The target is the DUF2199 domain-containing protein from Bacteroidota.

Target sequence: MKYLCSICGKEHEEWPAIAWTSPTSYNELTDVEKNTCGELSEDYCIIRYPDQTDYFIRAVLIQDVTDNCQNLDYGVWVSLSEKSFEDYRQRHNTHEDREATYFGYLNTIPPEYDFINGIKTNVVVSNGINRPEVIPHQSDQDQIPFIQDYFNGITTQEALNRIKQFDSK

The binder is a nanobody, numbered straight along its chain, and this is the starting design: QVQLQESGGGLVQAGGSLRLSCAASGSTFEGNKVTWYRQAPGKQREWVATMDTDGSLSYASSVEGRFTLSRDNAKNTVYLQMNSLKPEDTAVYYCNLWVNLLEYWGQGTQVTVSS

The predicted pose of the binder on its target:
Amino acid sequence: MKYLCSICGKEHEEWPAIAWTSPTSYNELTDVEKNTCGELSEDYCIIRYPDQTDYFIRAVLIQDVTDNCQNLDYGVWVSLSEKSFEDYRQRHNTHEDREATYFGYLNTIPPEYDFINGIKTNVVVSNGINRPEVIPHQSDQDQIPFIQDYFNGITTQEALNRIKQFDSK
Amino acid sequence: QVQLQESGGGLVQAGGSLRLSCAASGSTFEGNKVTWYRQAPGKQREWVATMDTDGSLSYASSVEGRFTLSRDNAKNTVYLQMNSLKPEDTAVYYCNLWVNLLEYWGQGTQVTVSS
Repeated sequence: MKYLCSICGKEHEEWPAIAWTSPTSYNELTDVEKNTCGELSEDYCIIRYPDQTDYFIRAVLIQDVTDNCQNLDYGVWVSLSEKSFEDYRQRHNTHEDREATYFGYLNTIPPEYDFINGIKTNVVVSNGINRPEVIPHQSDQDQIPFIQDYFNGITTQEALNRIKQFDSK
Repeated sequence: QVQLQESGGGLVQAGGSLRLSCAASGSTFEGNKVTWYRQAPGKQREWVATMDTDGSLSYASSVEGRFTLSRDNAKNTVYLQMNSLKPEDTAVYYCNLWVNLLEYWGQGTQVTVSS
């Protein structure tokens, strides 16, 4: 859908986010495991294995679109250490200063890319922003097409193509 | 293109009731996850209620027992019935729809509860 952009005065494309409601690790659980080991809410996921516990939060990865004023938002999941997860959850539940940067691994695989689960990221929380932003590390991951696209940007047509694959009409 | 339009907001006195509507075009609510959020000025967006893909309902503890979520498939409309309203319910209420992996938002409707 096109709209008249108030920034540049031109018609631009407008589109929804592409978003996952659960992390890949949660989706790989059987129904029994989800009921016994898994805890999933709008913003948090905890998976309690017999010998370890994994912690995930919902976040946003913003894909730059070089020829449109709107970027393409991905609603993604990232794993955090227990310490970072508890720090985030405590700050998120209060009106205190929530600004923080955490280290996490991406736990969402957009279908246009292969084998990107486990990408190293910074997870940045800013005051006044509802969800953290995921910023992938570049230096030791710069050969991965997902990383190349994130830092170089994609075209409007590519963004539309990605969105169209989920259009149920 | 999928579009969501909220309506039914307004000014109401504490203890009163309002029914919010969210009408969809370009897609259906049946079989899709629908969520209401609200946002008061200067505060984070707050989850209010969800109708999951299987029709199961969940509510935030702050509204449970007072708010009821329902769906009319023939009108392709979701309703949030809000009873026993309190001043702290004052916010812009947003309808949110998930179709496959696409997350759509309405533009919001203002609810103001005066004491």

The structures here are computed, and the outcomes come from predicted interface scores, not from measured affinities.

The first mutant carried T50Y + N100S, and its modelled interaction was weaker than that of the reference, meaning the best design so far. In the reference, the binder's T50, in CDR2, only grazed the target's E42, while N100, in CDR3, rested against the target's F166. The mutant's pose was too uncertain to say what replaced those contacts. Serine is shorter than asparagine, so it may have reached F166 less well, but the two edits came together and neither can be blamed alone.

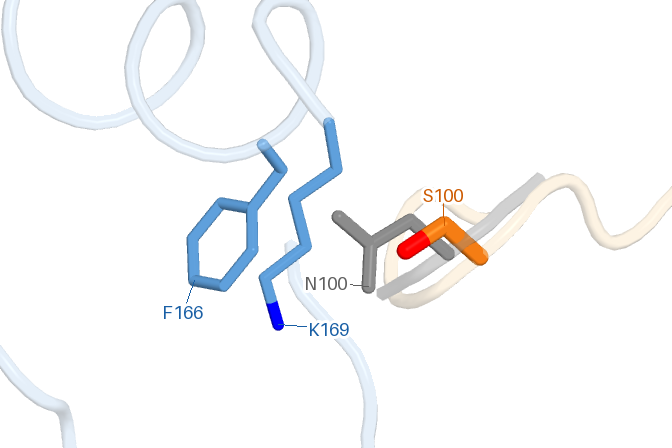
N100S in close-up, with the old side chain gray, the new one orange and the target's F166 and K169 blue. The close-ups each come from a single predicted structure, whose polar contacts are dashed; a bond that most other predictions lack is treated as absent in the text.

Next came N100S + L101A, both in CDR3. Computed binding went down, and the reference stayed in place. L101 had been a busy residue: its side chain lay against the target's I18, W20 and F166, and its backbone hydrogen-bonded to the backbone of A19. No reliable placement came back for either new residue. Alanine offers less greasy surface, a possible cost here, though the shared N100S edit keeps that open.

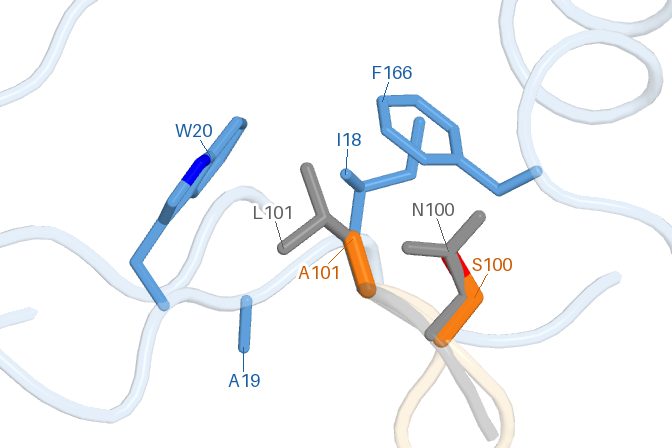
N100S and L101A beside the target's I18, A19, W20 and F166.

The third mutant, T28V + K33I, was inferior by the computed score. Both positions are in CDR1. T28 had no steady contact with the target, whereas K33 formed a salt bridge with the target's E42. Isoleucine has no charge to offer that acid, so losing the salt bridge is the likelier reason, by inference, since the mutant's own contacts could not be trusted.

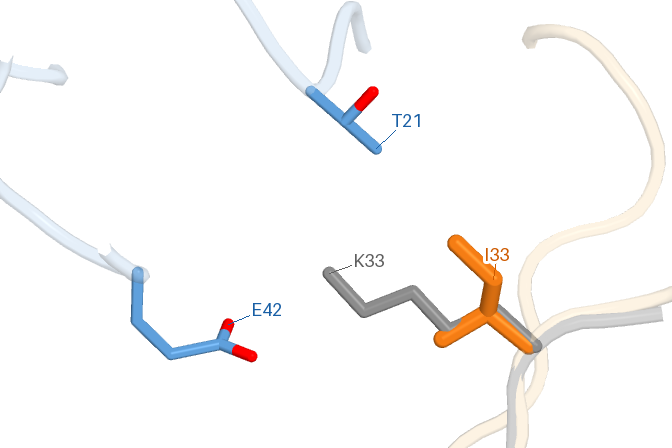
K33I laid onto the earlier design's pose, near the target's T21 and E42.

With T35R + L101D, the modelled interaction got weaker again, and the reference did not change. T35, in CDR1, had made only slight contact with E42. L101 still held its greasy patch of I18, W20 and F166. The prediction did not settle where the new side chains would go, but aspartate puts a negative charge where the target offers mostly nonpolar surface, which probably hurt.

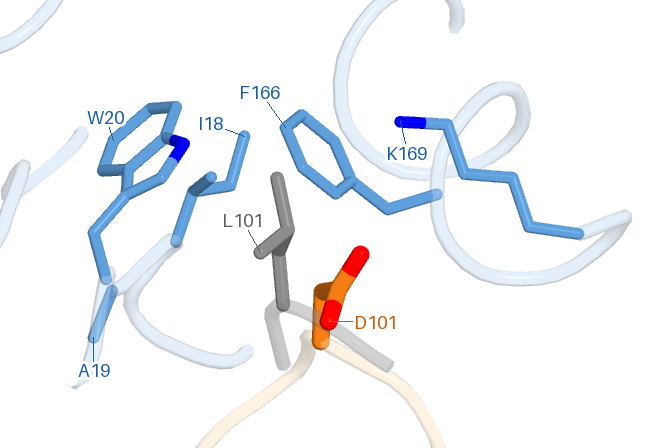
L101D in close-up, with the target's I18, A19, W20, F166 and K169.

L102R + E103N followed, and computed binding fell below the reference. The binder's L102, in CDR3, had nestled against the target's P16, I163 and F166. Its neighbour E103 paired with A17, backbone to backbone. The mutant's arrangement was unclear. A charged arginine is a poor match for that nonpolar pocket, which may explain the drop, while the part played by E103N cannot be separated out.

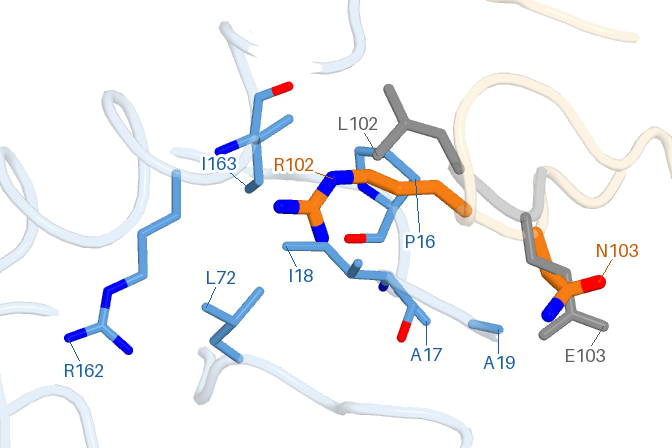
L102R and E103N laid onto the earlier design's pose, with the target's P16, A17, I18, A19, L72, R162 and I163.

G26D + K33L returned to CDR1, and this mutant too was inferior by the computed score. G26 had no steady contact with the target. K33 was again the residue holding E42 by a salt bridge, and leucine, like isoleucine before it, cannot form one. That loss is the simplest inference, though the model left the new contacts unresolved and G26D came along with it.

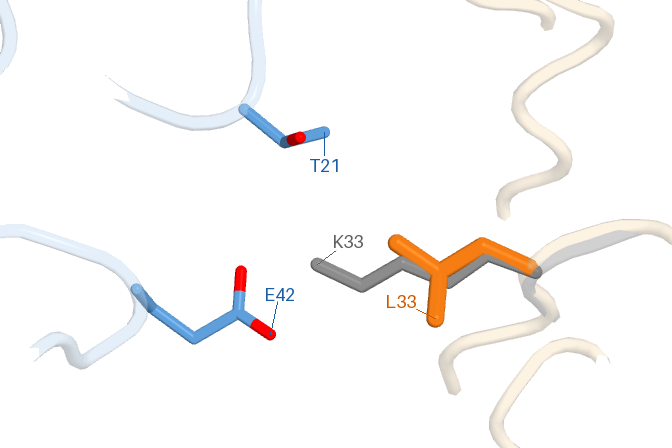
K33L laid onto the earlier design's pose, near the target's T21 and E42.

What about a different nonpolar residue at 102? The mutant L102F + Y104I had a weaker modelled interaction than the reference. L102 had been in touch with P16, I163 and F166, and Y104, also in CDR3, lay against P16. Phenylalanine is still greasy, so polarity cannot be the objection. Its bulkier ring may have fitted less well, but the pose was not dependable and Y104I may have contributed.

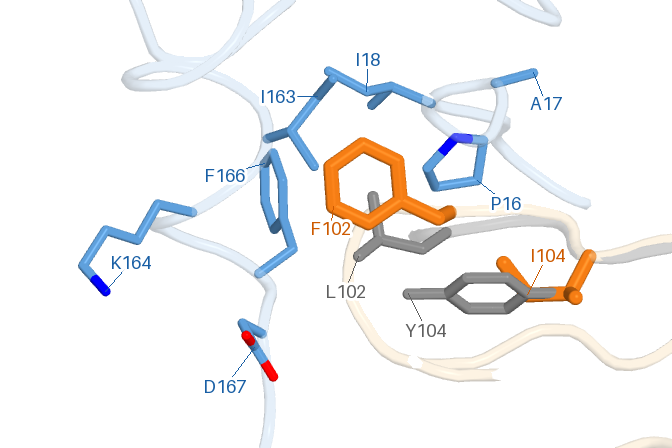
L102F and Y104I laid onto the earlier design's pose, with the target's P16, A17, I18, I163, K164, F166 and D167.

The same pair was then edited to L102Y + Y104F. Computed binding went down, leaving the reference as it was. Tyrosine at 102 brought both a ring and a hydroxyl to the spot where leucine had met P16, I163 and F166. At 104, phenylalanine kept the ring and dropped only the hydroxyl. The larger change was at 102, so a poor fit there is a reasonable guess, but no firm contacts were available to test it.

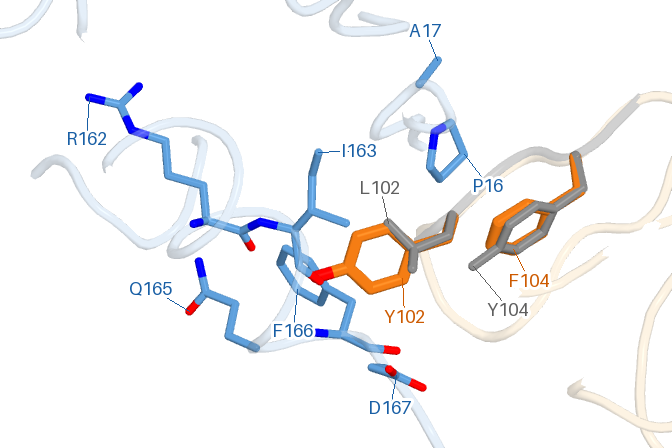
L102Y and Y104F laid onto the earlier design's pose, with the target's P16, A17, R162, I163, Q165, F166 and D167.

S27F + T50L scored below the reference in its modelled interaction. S27, in CDR1, had no steady target contact, and T50 merely brushed E42. Leucine cannot hydrogen-bond to that acid through its side chain, but the original threonine was hardly using it either. The contacts therefore do not explain this result, and the mutant's pose was too uncertain to add anything.

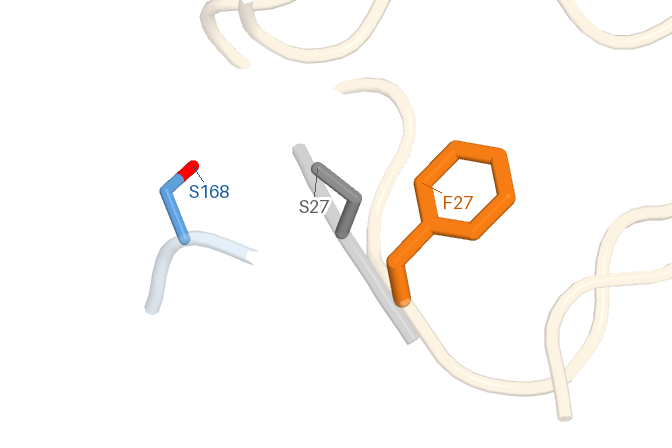
S27F in close-up, with the target's S168.

In V99M + L102E, both edits were in CDR3, and the mutant was inferior by the computed score. V99 had made only marginal contact with the target's S168. L102 was once more the main contact, against P16, I163 and F166. Glutamate would bring a negative charge to that nonpolar patch, a likely penalty, although the new contacts were not predicted with confidence.

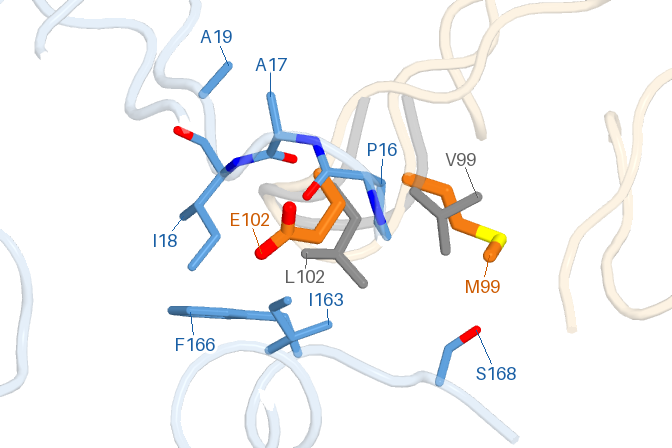
V99M and L102E laid onto the earlier design's pose, with the target's P16, A17, I18, A19, I163, F166 and S168.

W98I + L101A made the modelled interaction much stronger, and this mutant became the new reference. W98 had covered the target's A19, W20, T21 and R58; I98 only skimmed A19, T21 and R58. A101 lost I18 and W20 but kept F166 and the backbone hydrogen bond with A19. Elsewhere, K33 now touched T21, Y37 hydrogen-bonded to R131 and E103 lay against A17, while Q3 let go of M1. Smaller side chains may have eased crowding, but the contacts alone do not account for so large a gain. L101A had also lost out earlier alongside N100S, so the pairing matters.

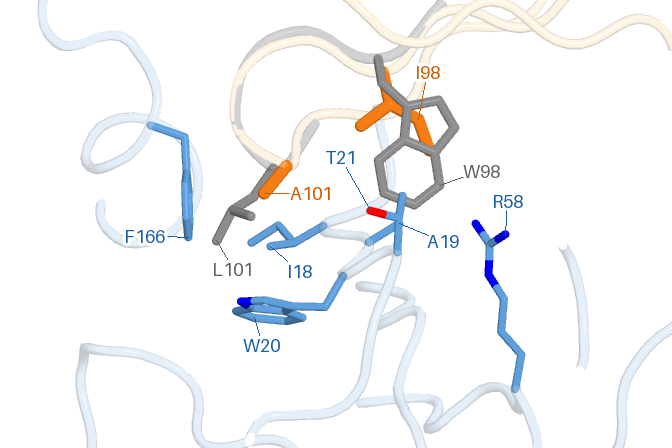
W98I and L101A in close-up, with the target's I18, A19, W20, T21, R58 and F166.

On this new reference, K33R + A101K sent computed binding down sharply, so neither edit was kept. K33 had been bridging to E42 and touching T21, with the like charge of the target's R58 close by. Arginine keeps the positive charge, so charge loss is no explanation. At 101, a long charged lysine replaced a small alanine beside F166, which looks the more awkward change, but the pose was unreliable and the edits were not separated.

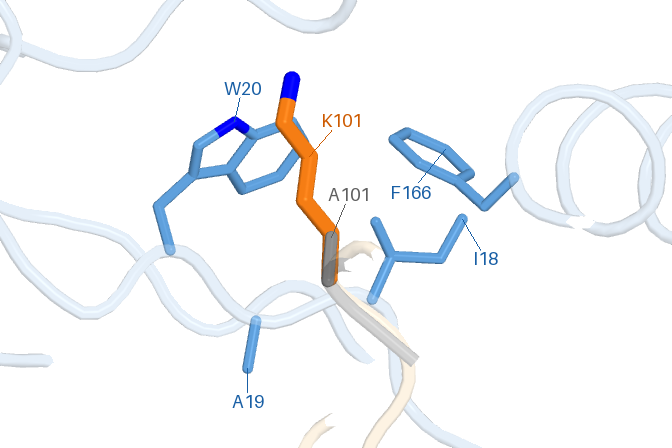
A101K laid onto the earlier design's pose, with the target's I18, A19, W20 and F166.

E103W + Y104R was far inferior by the computed score, and the reference held. E103 had paired with A17 through its backbone and rested on A17 and A19, while Y104 covered P16. Tryptophan is much larger than glutamate and may have been too bulky beside those small alanines. Arginine also replaced an aromatic ring at P16, and without a firm pose the two effects stay tangled.

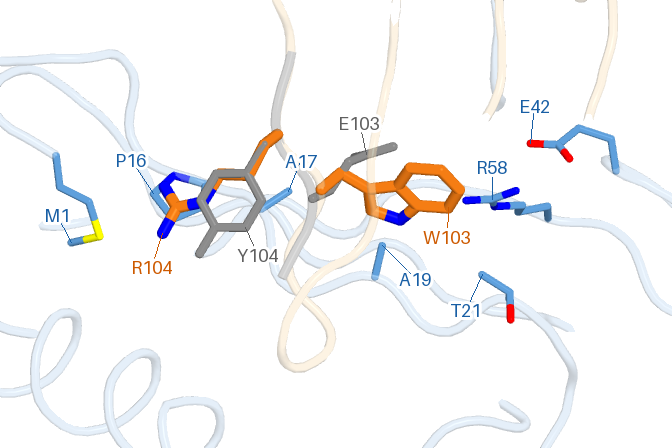
E103W and Y104R laid onto the earlier design's pose, with the target's M1, P16, A17, A19, T21, E42 and R58.

A101V + Y104L gave a much weaker modelled interaction, even though its contacts looked respectable. V101 regained I18 and W20, and kept F166 and the backbone hydrogen bond with A19. L104 still lay against P16, and Q3 touched M1 again. More contact did not mean a better prediction here, and the contacts do not show why.

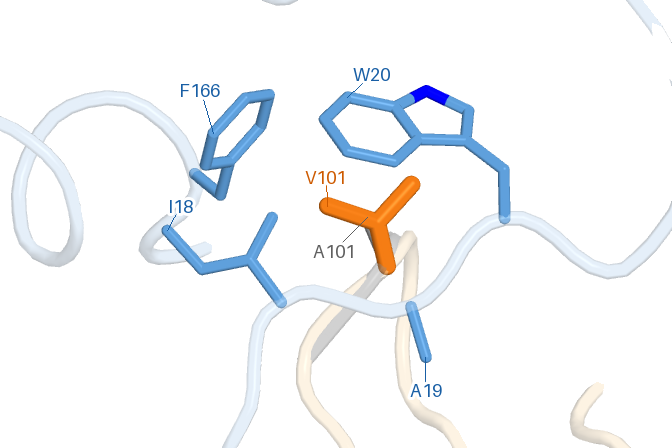
A101V in close-up, with the target's I18, A19, W20 and F166.

T50P + N100Q raised computed binding, and the mutant became the reference. P50 gave up a hydrogen bond to E42 but lay against it instead. Q100 lost N100's side-chain hydrogen bond to the backbone of F166, touching F166, S168 and K169 only lightly. The framework shifted its contacts: W47 gained a hydrogen bond to the target's D43, and Q44 exchanged one to R98 for contact with N130. Y37 lost its bond to E42, and D52 now sat near that like-charged acid, while K33 was no longer close to R58. The new W47 bond may have helped, but the balance is mixed.

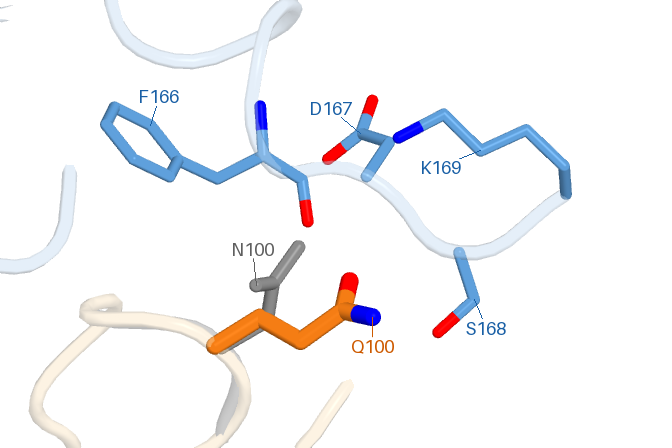
N100Q in close-up, with the target's F166, D167, S168 and K169.

P50T + S58N put threonine back at 50, and the mutant was inferior by the computed score. T50 recovered its hydrogen bond to E42, and D52 was no longer close to that acid. However, W47 lost D43, Q44 lost N130, and K33 again sat near R58. S58, in CDR2, had no steady target contact before or after its edit. The lost W47 bond is a plausible reason, and the reference stayed.

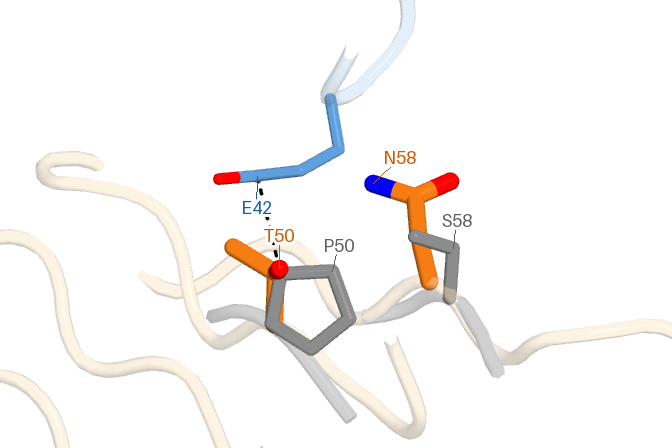
P50T and S58N in close-up, with the target's E42.

The overall best was therefore the T50P + N100Q mutant, which also carried W98I + L101A. Its modelled interaction was far stronger than the starting design's, and its predicted interface was confident: QVQLQESGGGLVQAGGSLRLSCAASGSTFEGNKVTWYRQAPGKQREWVAPMDTDGSLSYASSVEGRFTLSRDNAKNTVYLQMNSLKPEDTAVYYCNLIVQALEYWGQGTQVTVSS

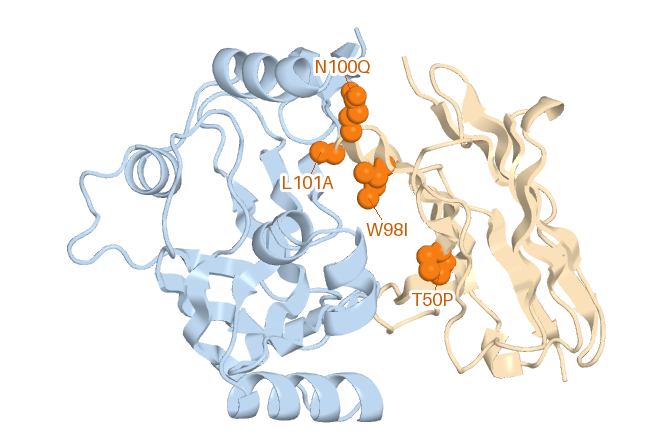
The whole final complex, with the target pale blue, the binder pale orange and the side chains that differ from the start as orange spheres.

So what do the predictions favor against this target? In CDR3, they favor leucine at 102, against the nonpolar patch of P16, I163 and F166: arginine, glutamate, phenylalanine and tyrosine all lost there, though always with a second edit. At 101, alanine did best once isoleucine stood at 98, keeping the backbone bond to A19. Valine, lysine and aspartate there all came in losing pairs. E103 and Y104 are best left alone for now, since every mutant that changed them fell short, but none isolated them.

In CDR1, lysine at 33 suits the acidic E42. Isoleucine and leucine cannot replace its charge, and arginine, which can, still lost alongside A101K. In CDR2, proline at 50 was favored over threonine in the later background, with the doubt that another edit changed each time. Glutamine at 100 belonged to the winning pair, while serine there appeared only in losing ones.

The things to avoid are charge on the nonpolar patch, loss of the positive charge facing E42, and the assumption that more contacts must mean better predicted binding. A101V + Y104L is the reminder of that last point.